Interviewer: What is the starting design, and how does it sit?

The target, a DUF3052 domain-containing protein from a freshwater metagenome: MRMGFAAGELILEVGYGPDCDDVLRSEISKITGTQLIDGQTTEVVDAVILWWREGDGDLVDELMDALTYLTETGPIWVLTPKLGRDGHVDSSEIQDAAPIAGLSQTSTLALAKDWVGTRLVARKAGKR

The starting nanobody: EVQLVESGGGLVQAGGSLRLSCVASGIIVREHSLAWYRQPPGNERDWVATIIDEETYYADSVKGRFTVSRDNAKNTLYLQMNSLEPEDTATYYCWDDDGEIWGQGTLVTVSS

Co-folded model of the target and the binder:
Amino acid sequence: MRMGFAAGELILEVGYGPDCDDVLRSEISKITGTQLIDGQTTEVVDAVILWWREGDGDLVDELMDALTYLTETGPIWVLTPKLGRDGHVDSSEIQDAAPIAGLSQTSTLALAKDWVGTRLVARKAGKR
Amino acid sequence: EVQLVESGGGLVQAGGSLRLSCVASGIIVREHSLAWYRQPPGNERDWVATIIDEETYYADSVKGRFTVSRDNAKNTLYLQMNSLEPEDTATYYCWDDDGEIWGQGTLVTVSS
């Protein structure tokens, strides 16, 4: 899988709704062998999947909330509607929000028919 | 059967410009999500830029200096690199995200 998930990984899913791609979700669960965790958890997760649309709120705040559940090196995949779809998020919004939340973009892929996936990881610690 | 062939690499002075080409066969570039990656000497392959449905995405280190584009008539993906820095020295690879296929790479060396 292009997202790099492995068997046994725990994945927190945020922002799931009727517009999401259930085929992608099923493929992820098949690879990991685990159900996507919805809602709040006390467990540390290996990755977060965040379904995000224009109008969903403050992306920086949501990224920072996601980081509280995540292993130090785990990714956040921000899934946004493609250009021309309802709720499309301009690429600059993710690019601007990521550094503010202490994250770097490591790739952007067309993960599903209507969805772009942007992989974010914690920026290399280099400083005080 | 699907092939991506990069060209346009070479030696360039810092501050200079270079345009890389990736000619595709076996796919139609307009219909695919395509990207550029680069591998600096002795390092891992890093994402540079992606084009999906005419929307472009850039790594922070190249934003404002690099532009990804395509020419559908020539079935070619381009990377225009401006204001080159020695840190841009790498082998540049074209990537077809839908086909999960790499090109062979073209070397860019930026001298100070």

Designer: All structures and binding effects here are computed, and only experiments could confirm them. Numbering runs sequentially along each chain. The binder's framework Trp47 lies along the target strand from Gln105 to Thr108. In CDR2, Thr50, Ile52 and Tyr57 cover the target's Thr108, Ala110 and Val116, while Asp53 and Glu55 reach its Arg85 and His88. In CDR3, Asp97 and Glu100 pair with target Arg2.

Interviewer: If you swap glutamate 100 to glycine, what do you anticipate?

Designer: Essentially no change in predicted binding. The salt bridge to target Arg2 disappears, so it seems dispensable, perhaps because Asp97 also pairs there. The starting design remains the incumbent, the best so far.

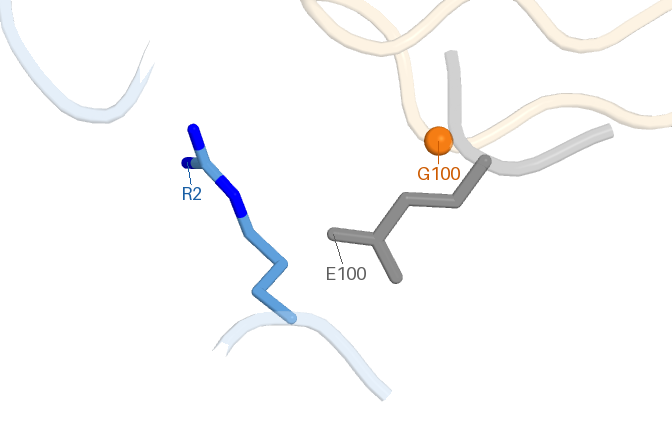
Glutamate 100 to glycine beside target Arg2, with the old side chain gray, the new orange and the target blue. These views use one predicted model apiece and draw its polar contacts as dashes; the description keeps to bonds found in a majority of the models.

Interviewer: Do isoleucine 28 to threonine and tyrosine 57 to phenylalanine leave binding unchanged?

Designer: No, predicted binding goes up, and both carry forward. Position 28 in CDR1 has no lasting target contact either way. Phe57 keeps tyrosine's contacts with target Ser91, Thr108 and Val116. Shedding a hydroxyl may suit that partly nonpolar patch, but neither swap can be credited alone.

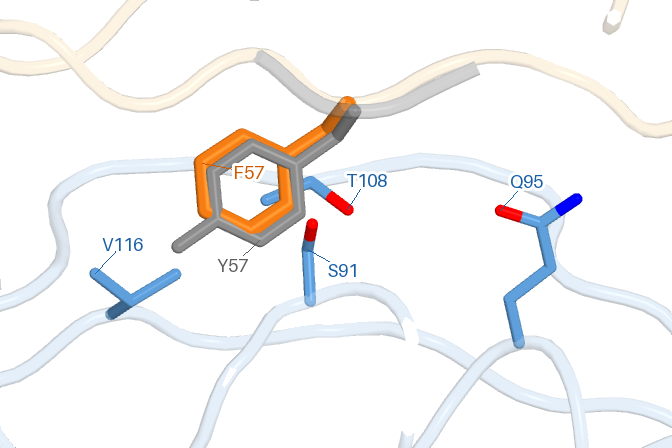
Tyrosine 57 to phenylalanine among target Ser91, Gln95, Thr108 and Val116.

Interviewer: Summarise the consequence of aspartate 97 to asparagine.

Designer: Enhanced binding, as modelled, giving a new incumbent. Asn97 gives up the salt bridge to target Arg2 but keeps the hydrogen bond to Ala110's backbone and nestles against that residue. Binder Trp95 takes over contact with target Leu109. A neutral amide probably suits this strand edge better than a charge.

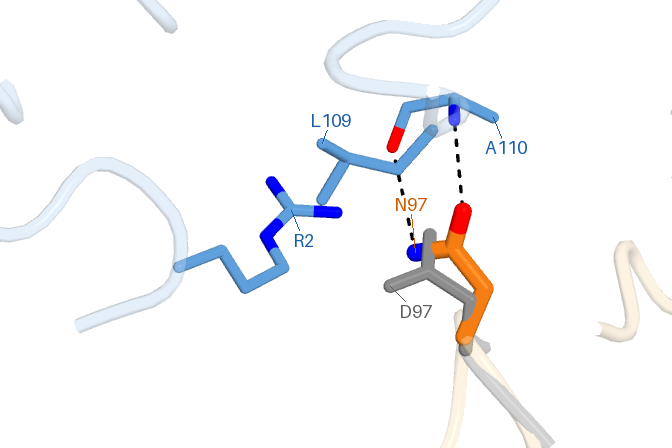
Aspartate 97 to asparagine near target Arg2, Leu109 and Ala110.

Interviewer: What would you expect from threonine 50 to leucine with glutamate 55 to threonine?

Designer: A predicted decline. Leu50 touches target Thr108 and Leu109 but cannot make threonine's hydrogen bond to the Thr108 backbone. Thr55 loses the bonds to target His88 and Ser91, and binder Trp47 loses part of its strand contact. Either swap could be responsible.

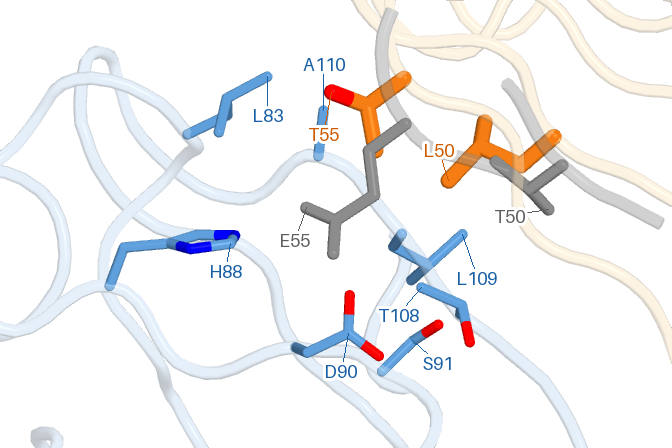
Threonine 50 to leucine and glutamate 55 to threonine, with target residues including His88 and Thr108.

Interviewer: Is binding unchanged by glutamate 54 to tryptophan plus asparagine 97 to isoleucine?

Designer: No, predicted binding falls sharply, and no reliable placement emerges. Glu54 only grazes target Leu83 in the incumbent, whereas Asn97 bonds to Ala110's backbone. Isoleucine's side chain cannot do that, though tryptophan's bulk may also matter.

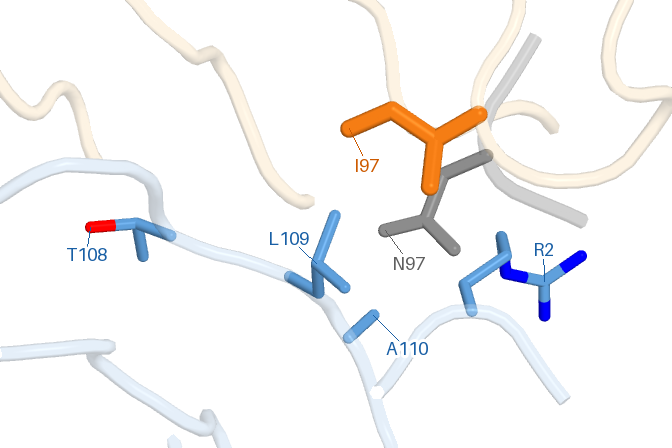
Asparagine 97 to isoleucine, with target Arg2, Thr108, Leu109 and Ala110.

Interviewer: Sum up aspartate 53 to serine with glutamate 55 to aspartate.

Designer: Predicted binding is about the same, so the incumbent stays. Ser53 drops the salt bridge to target Arg85. The shorter Asp55 still touches target Leu83 but loses His88 and Ser91. It also escapes the like charge of target Asp90, so losses and relief may cancel.

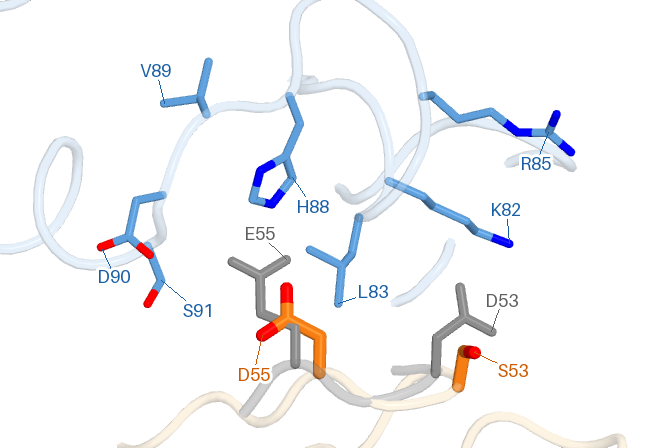
Aspartate 53 to serine and glutamate 55 to aspartate, with target residues including Arg85, His88 and Asp90.

Interviewer: What do you anticipate from aspartate 53 to glutamate?

Designer: A predicted improvement, and this candidate becomes the incumbent. The salt bridge to target Arg85 persists, binder Trp95 gains contact with target Arg2, and Glu55 loses its bond to target Ser91. The longer side chain may reach the arginine more comfortably, though the contacts don't settle it.

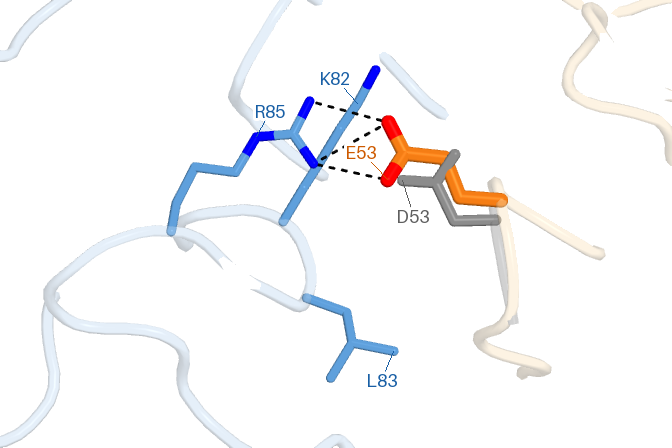
Aspartate 53 to glutamate near target Lys82, Leu83 and Arg85.

Interviewer: Do isoleucine 52 to leucine and glycine 99 to asparagine leave binding as it is?

Designer: No, computed binding drops a long way. Ile52 fits among target Lys82, Leu109, Ala110 and Val116, and leucine loses Leu109 and Ala110, suggesting that branching matters. Position 99 stays off the target, but replacing a flexible glycine could disturb CDR3.

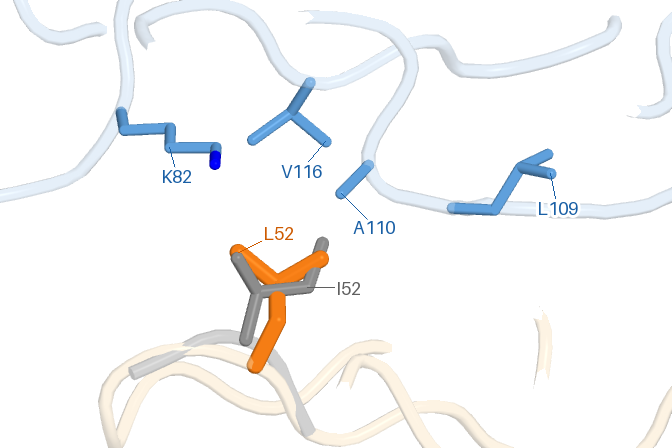
Isoleucine 52 to leucine among target Lys82, Leu109, Ala110 and Val116.

Interviewer: Summarise the effect of tyrosine 58 to glutamine.

Designer: Essentially unaltered predicted binding, and the swap isn't kept. Tyr58 bonds to target Gln95 through its own backbone, while Gln58 just brushes Gln95 and Gln105. Neither the ring nor that bond appears to contribute much.

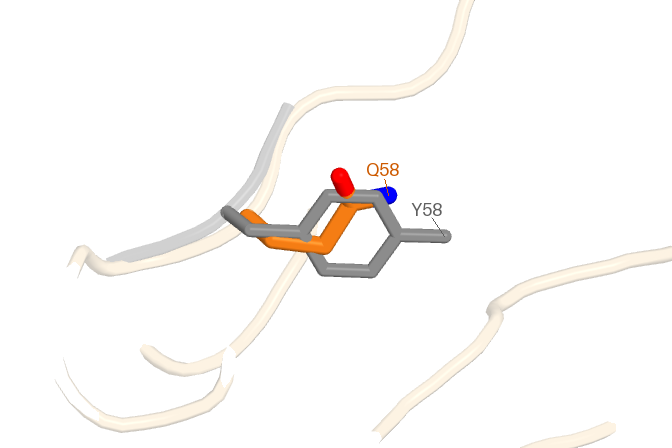
Tyrosine 58 to glutamine, with no target residue near enough to draw.

Interviewer: If you try glutamate 55 to proline, what happens?

Designer: Predicted binding declines. Pro55 retains target Leu83 but loses His88, and binder Phe57 comes away from target Val116. Since aspartate also loses His88 in a candidate that holds level, proline's rigid backbone is the likelier problem.

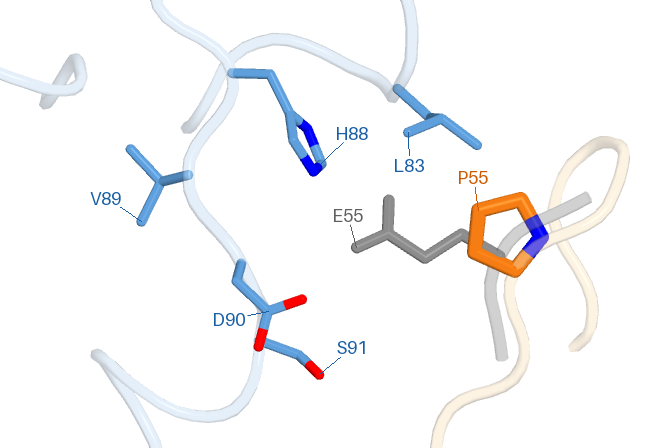
Glutamate 55 to proline near target Leu83, His88, Asp90 and Ser91.

Interviewer: Does glutamate 55 to valine with asparagine 97 to aspartate leave binding unchanged?

Designer: No, it goes down heavily in the prediction. Val55 keeps only target Leu83. Asp97 still bonds to target Ala110's backbone but leans toward Leu109, and binder Trp95 leaves target Arg2. That fits the earlier preference for asparagine, although valine may share the blame.

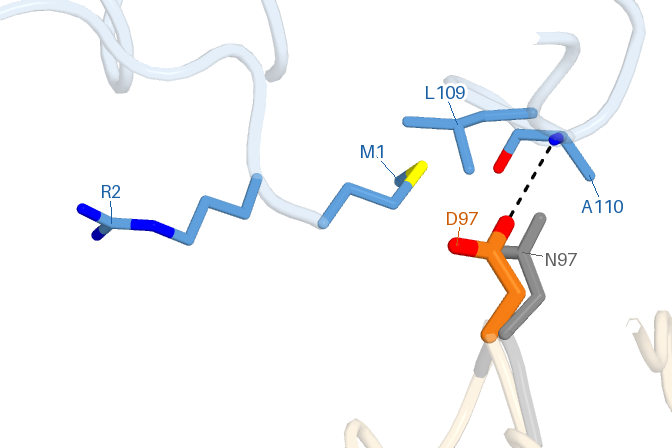
Asparagine 97 to aspartate, with target Met1, Arg2, Leu109 and Ala110.

Interviewer: Sum up serine 33 to asparagine with phenylalanine 57 to alanine.

Designer: Greatly reduced predicted binding. Asn33 in CDR1 makes firmer contact with target Ala110, but alanine cannot cover Ser91, Thr108 and Val116 as the ring does. Binder Ile52 also loses target Lys82. The missing ring is a plausible cause, though not isolated here.

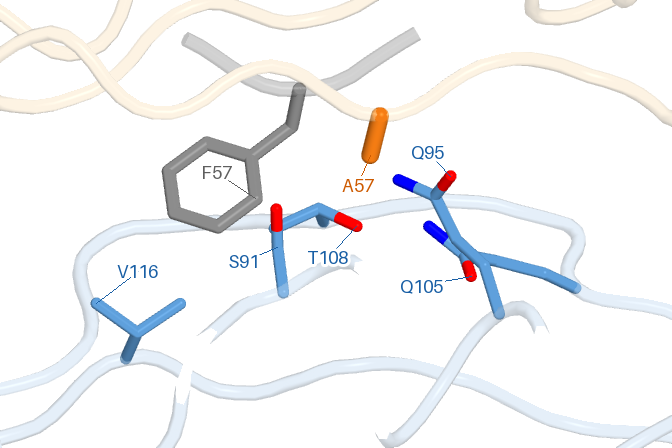
Phenylalanine 57 to alanine, with target residues including Ser91, Thr108 and Val116.

Interviewer: What would you expect of isoleucine 52 to asparagine plus glutamate 55 to serine?

Designer: A steep predicted decline, with no dependable binding arrangement. Asparagine puts a polar group where isoleucine meets the target's nonpolar Leu109, Ala110 and Val116, which is probably costly. Serine's share is unknown.

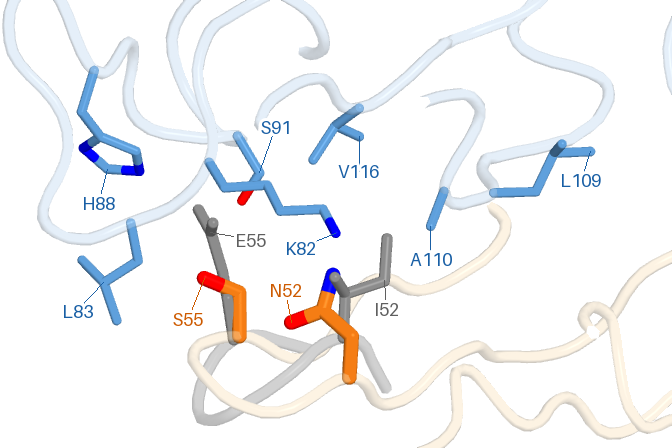
Isoleucine 52 to asparagine and glutamate 55 to serine, laid onto the earlier pose near target His88, Leu109 and Val116.

Interviewer: Is binding unaffected by asparagine 97 to alanine?

Designer: No, modelled binding goes down. Alanine loses the hydrogen bond and close fit to target Ala110, and binder Glu100 loses its salt bridge to target Arg2. Removing the charge at 97 is apparently not enough, and the amide itself seems useful.

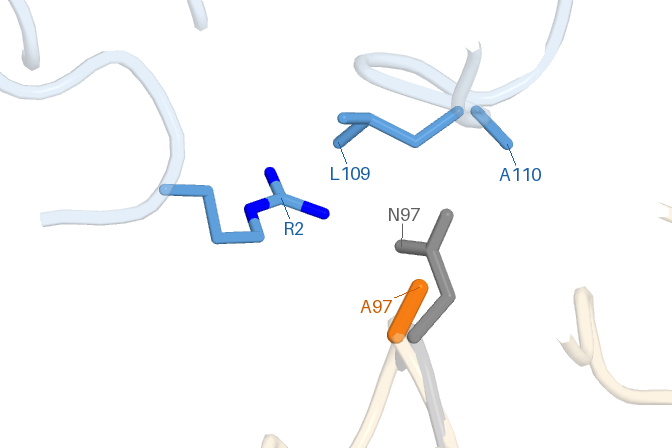
Asparagine 97 to alanine near target Arg2, Leu109 and Ala110.

Interviewer: Summarise threonine 56 to alanine with aspartate 98 to glycine.

Designer: Much weaker predicted binding. Position 56 skims target Ser91 either way, and Asp98 has only a faint contact with target Arg2 to lose. Yet binder Trp95 and Asn97 slip from Arg2 and Ala110. Altered loop shape may be responsible, since the direct contacts explain little.

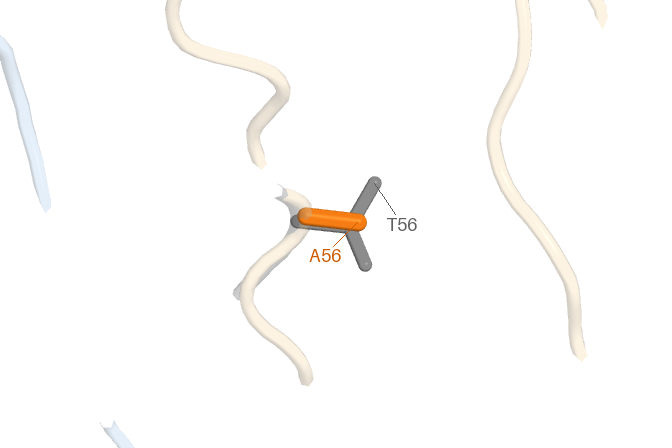
Threonine 56 to alanine, with no target residue close enough to show.

Interviewer: What do you anticipate from phenylalanine 57 to serine with asparagine 97 to aspartate?

Designer: A large predicted decline. Ser57 hydrogen-bonds to target Thr108, and Asp97 regains its salt bridge to target Arg2. But the ring's coverage is gone, as is binder Trp95's contact with Arg2. The added polar bonds apparently cannot compensate.

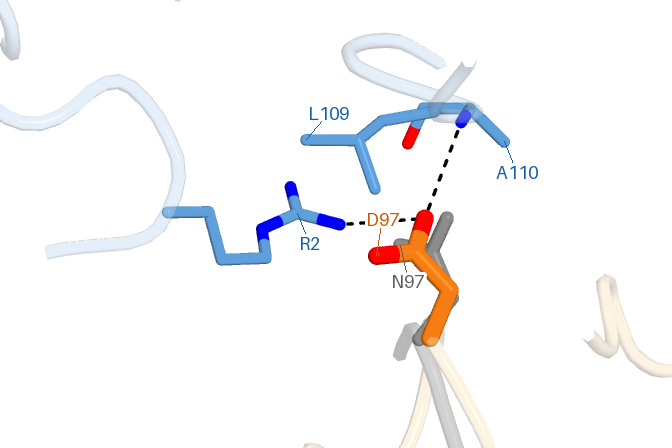
Asparagine 97 to aspartate beside target Arg2, Leu109 and Ala110.

Interviewer: Does glutamate 55 to threonine alone leave binding unchanged?

Designer: Yes, essentially, by prediction, so the incumbent stands. Thr55 loses target His88 and only brushes Leu83, but avoids the repulsion from Asp90. This points to Leu50 as the trouble in the earlier pair, although the background now differs.

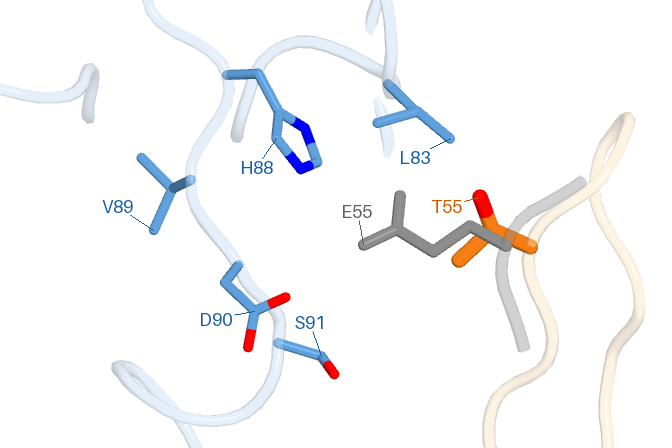
Glutamate 55 to threonine near target Leu83, His88 and Asp90.

Interviewer: Sum up phenylalanine 57 to arginine.

Designer: Sharply reduced predicted binding. Arginine still touches target Ser91 and Thr108 but misses Val116, and binder Thr50, Trp95 and Asn97 all lose contacts. A flexible, charged side chain seems a poor substitute for a ring on this patch.

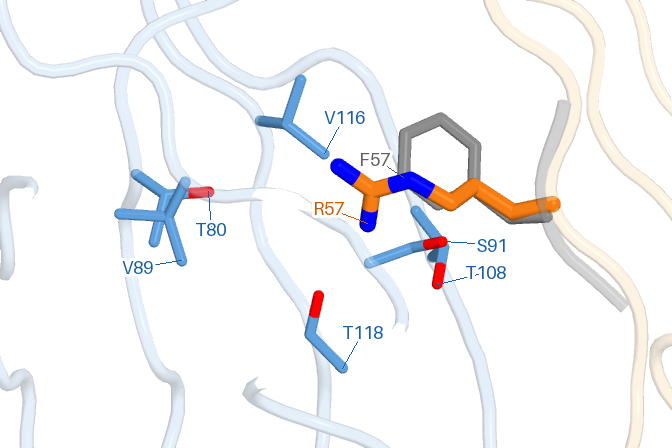
Phenylalanine 57 to arginine, with target residues including Ser91, Thr108 and Val116.

Interviewer: If you try threonine 50 to glutamine, what do you expect?

Designer: A large drop in predicted binding. Glutamine loses the hydrogen bond to target Thr108's backbone and only grazes the strand. Taken with leucine, this suggests the position needs a short side chain with a well-placed hydroxyl.

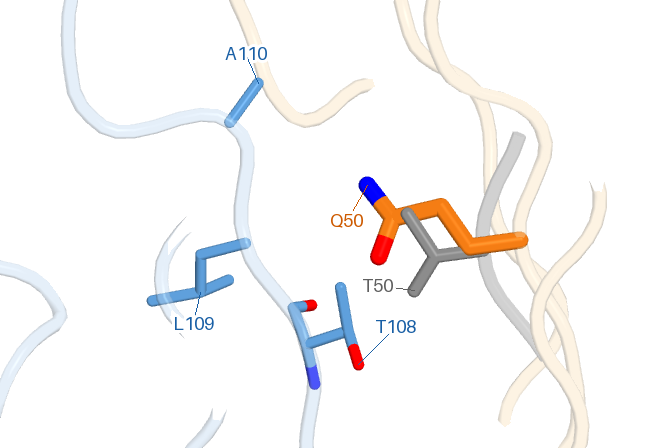
Threonine 50 to glutamine beside target Thr108, Leu109 and Ala110.

Interviewer: Which design comes out best overall?

Designer: The one carrying isoleucine 28 to threonine, aspartate 53 to glutamate, tyrosine 57 to phenylalanine and aspartate 97 to asparagine. It is predicted to bind far better than the start, with a confidently modelled interface.

Its sequence is: EVQLVESGGGLVQAGGSLRLSCVASGITVREHSLAWYRQPPGNERDWVATIIEEETFYADSVKGRFTVSRDNAKNTLYLQMNSLEPEDTATYYCWDNDGEIWGQGTLVTVSS

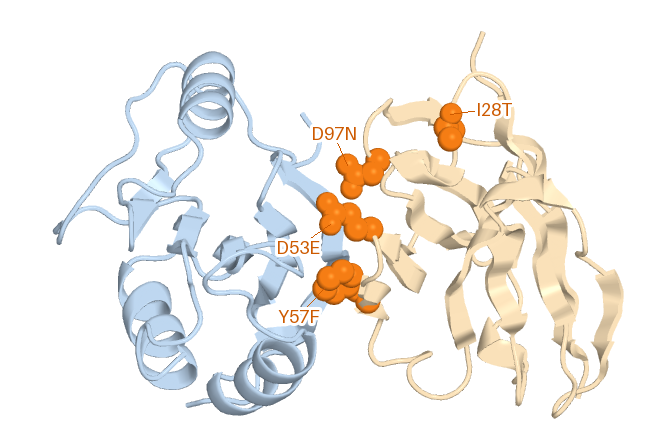
The final complex, target pale blue and binder pale orange, with side chains that differ from the start as orange spheres.

Interviewer: What does this target want from a binder?

Designer: The predictions favor a close fit along its strand from Gln105 to Ala110, and over Val116. On the binder, that means Thr50 bonding to the strand's backbone, a branched nonpolar Ile52, an aromatic Phe57 and a neutral, hydrogen-bonding Asn97. Trp47 also lies on the strand, though no swap tests it. At the edge, glutamate at 53 is preferred to aspartate opposite target Arg85, while binder positions 55, 58 and 100 tolerate some change.

The predictions disfavor longer side chains at 50, proline at 55, arginine at 57, and aspartate or alanine at 97. Paired swaps also caution against replacing Ile52 or shrinking Phe57. An extra salt bridge appears to be worth less here than preserving that fit.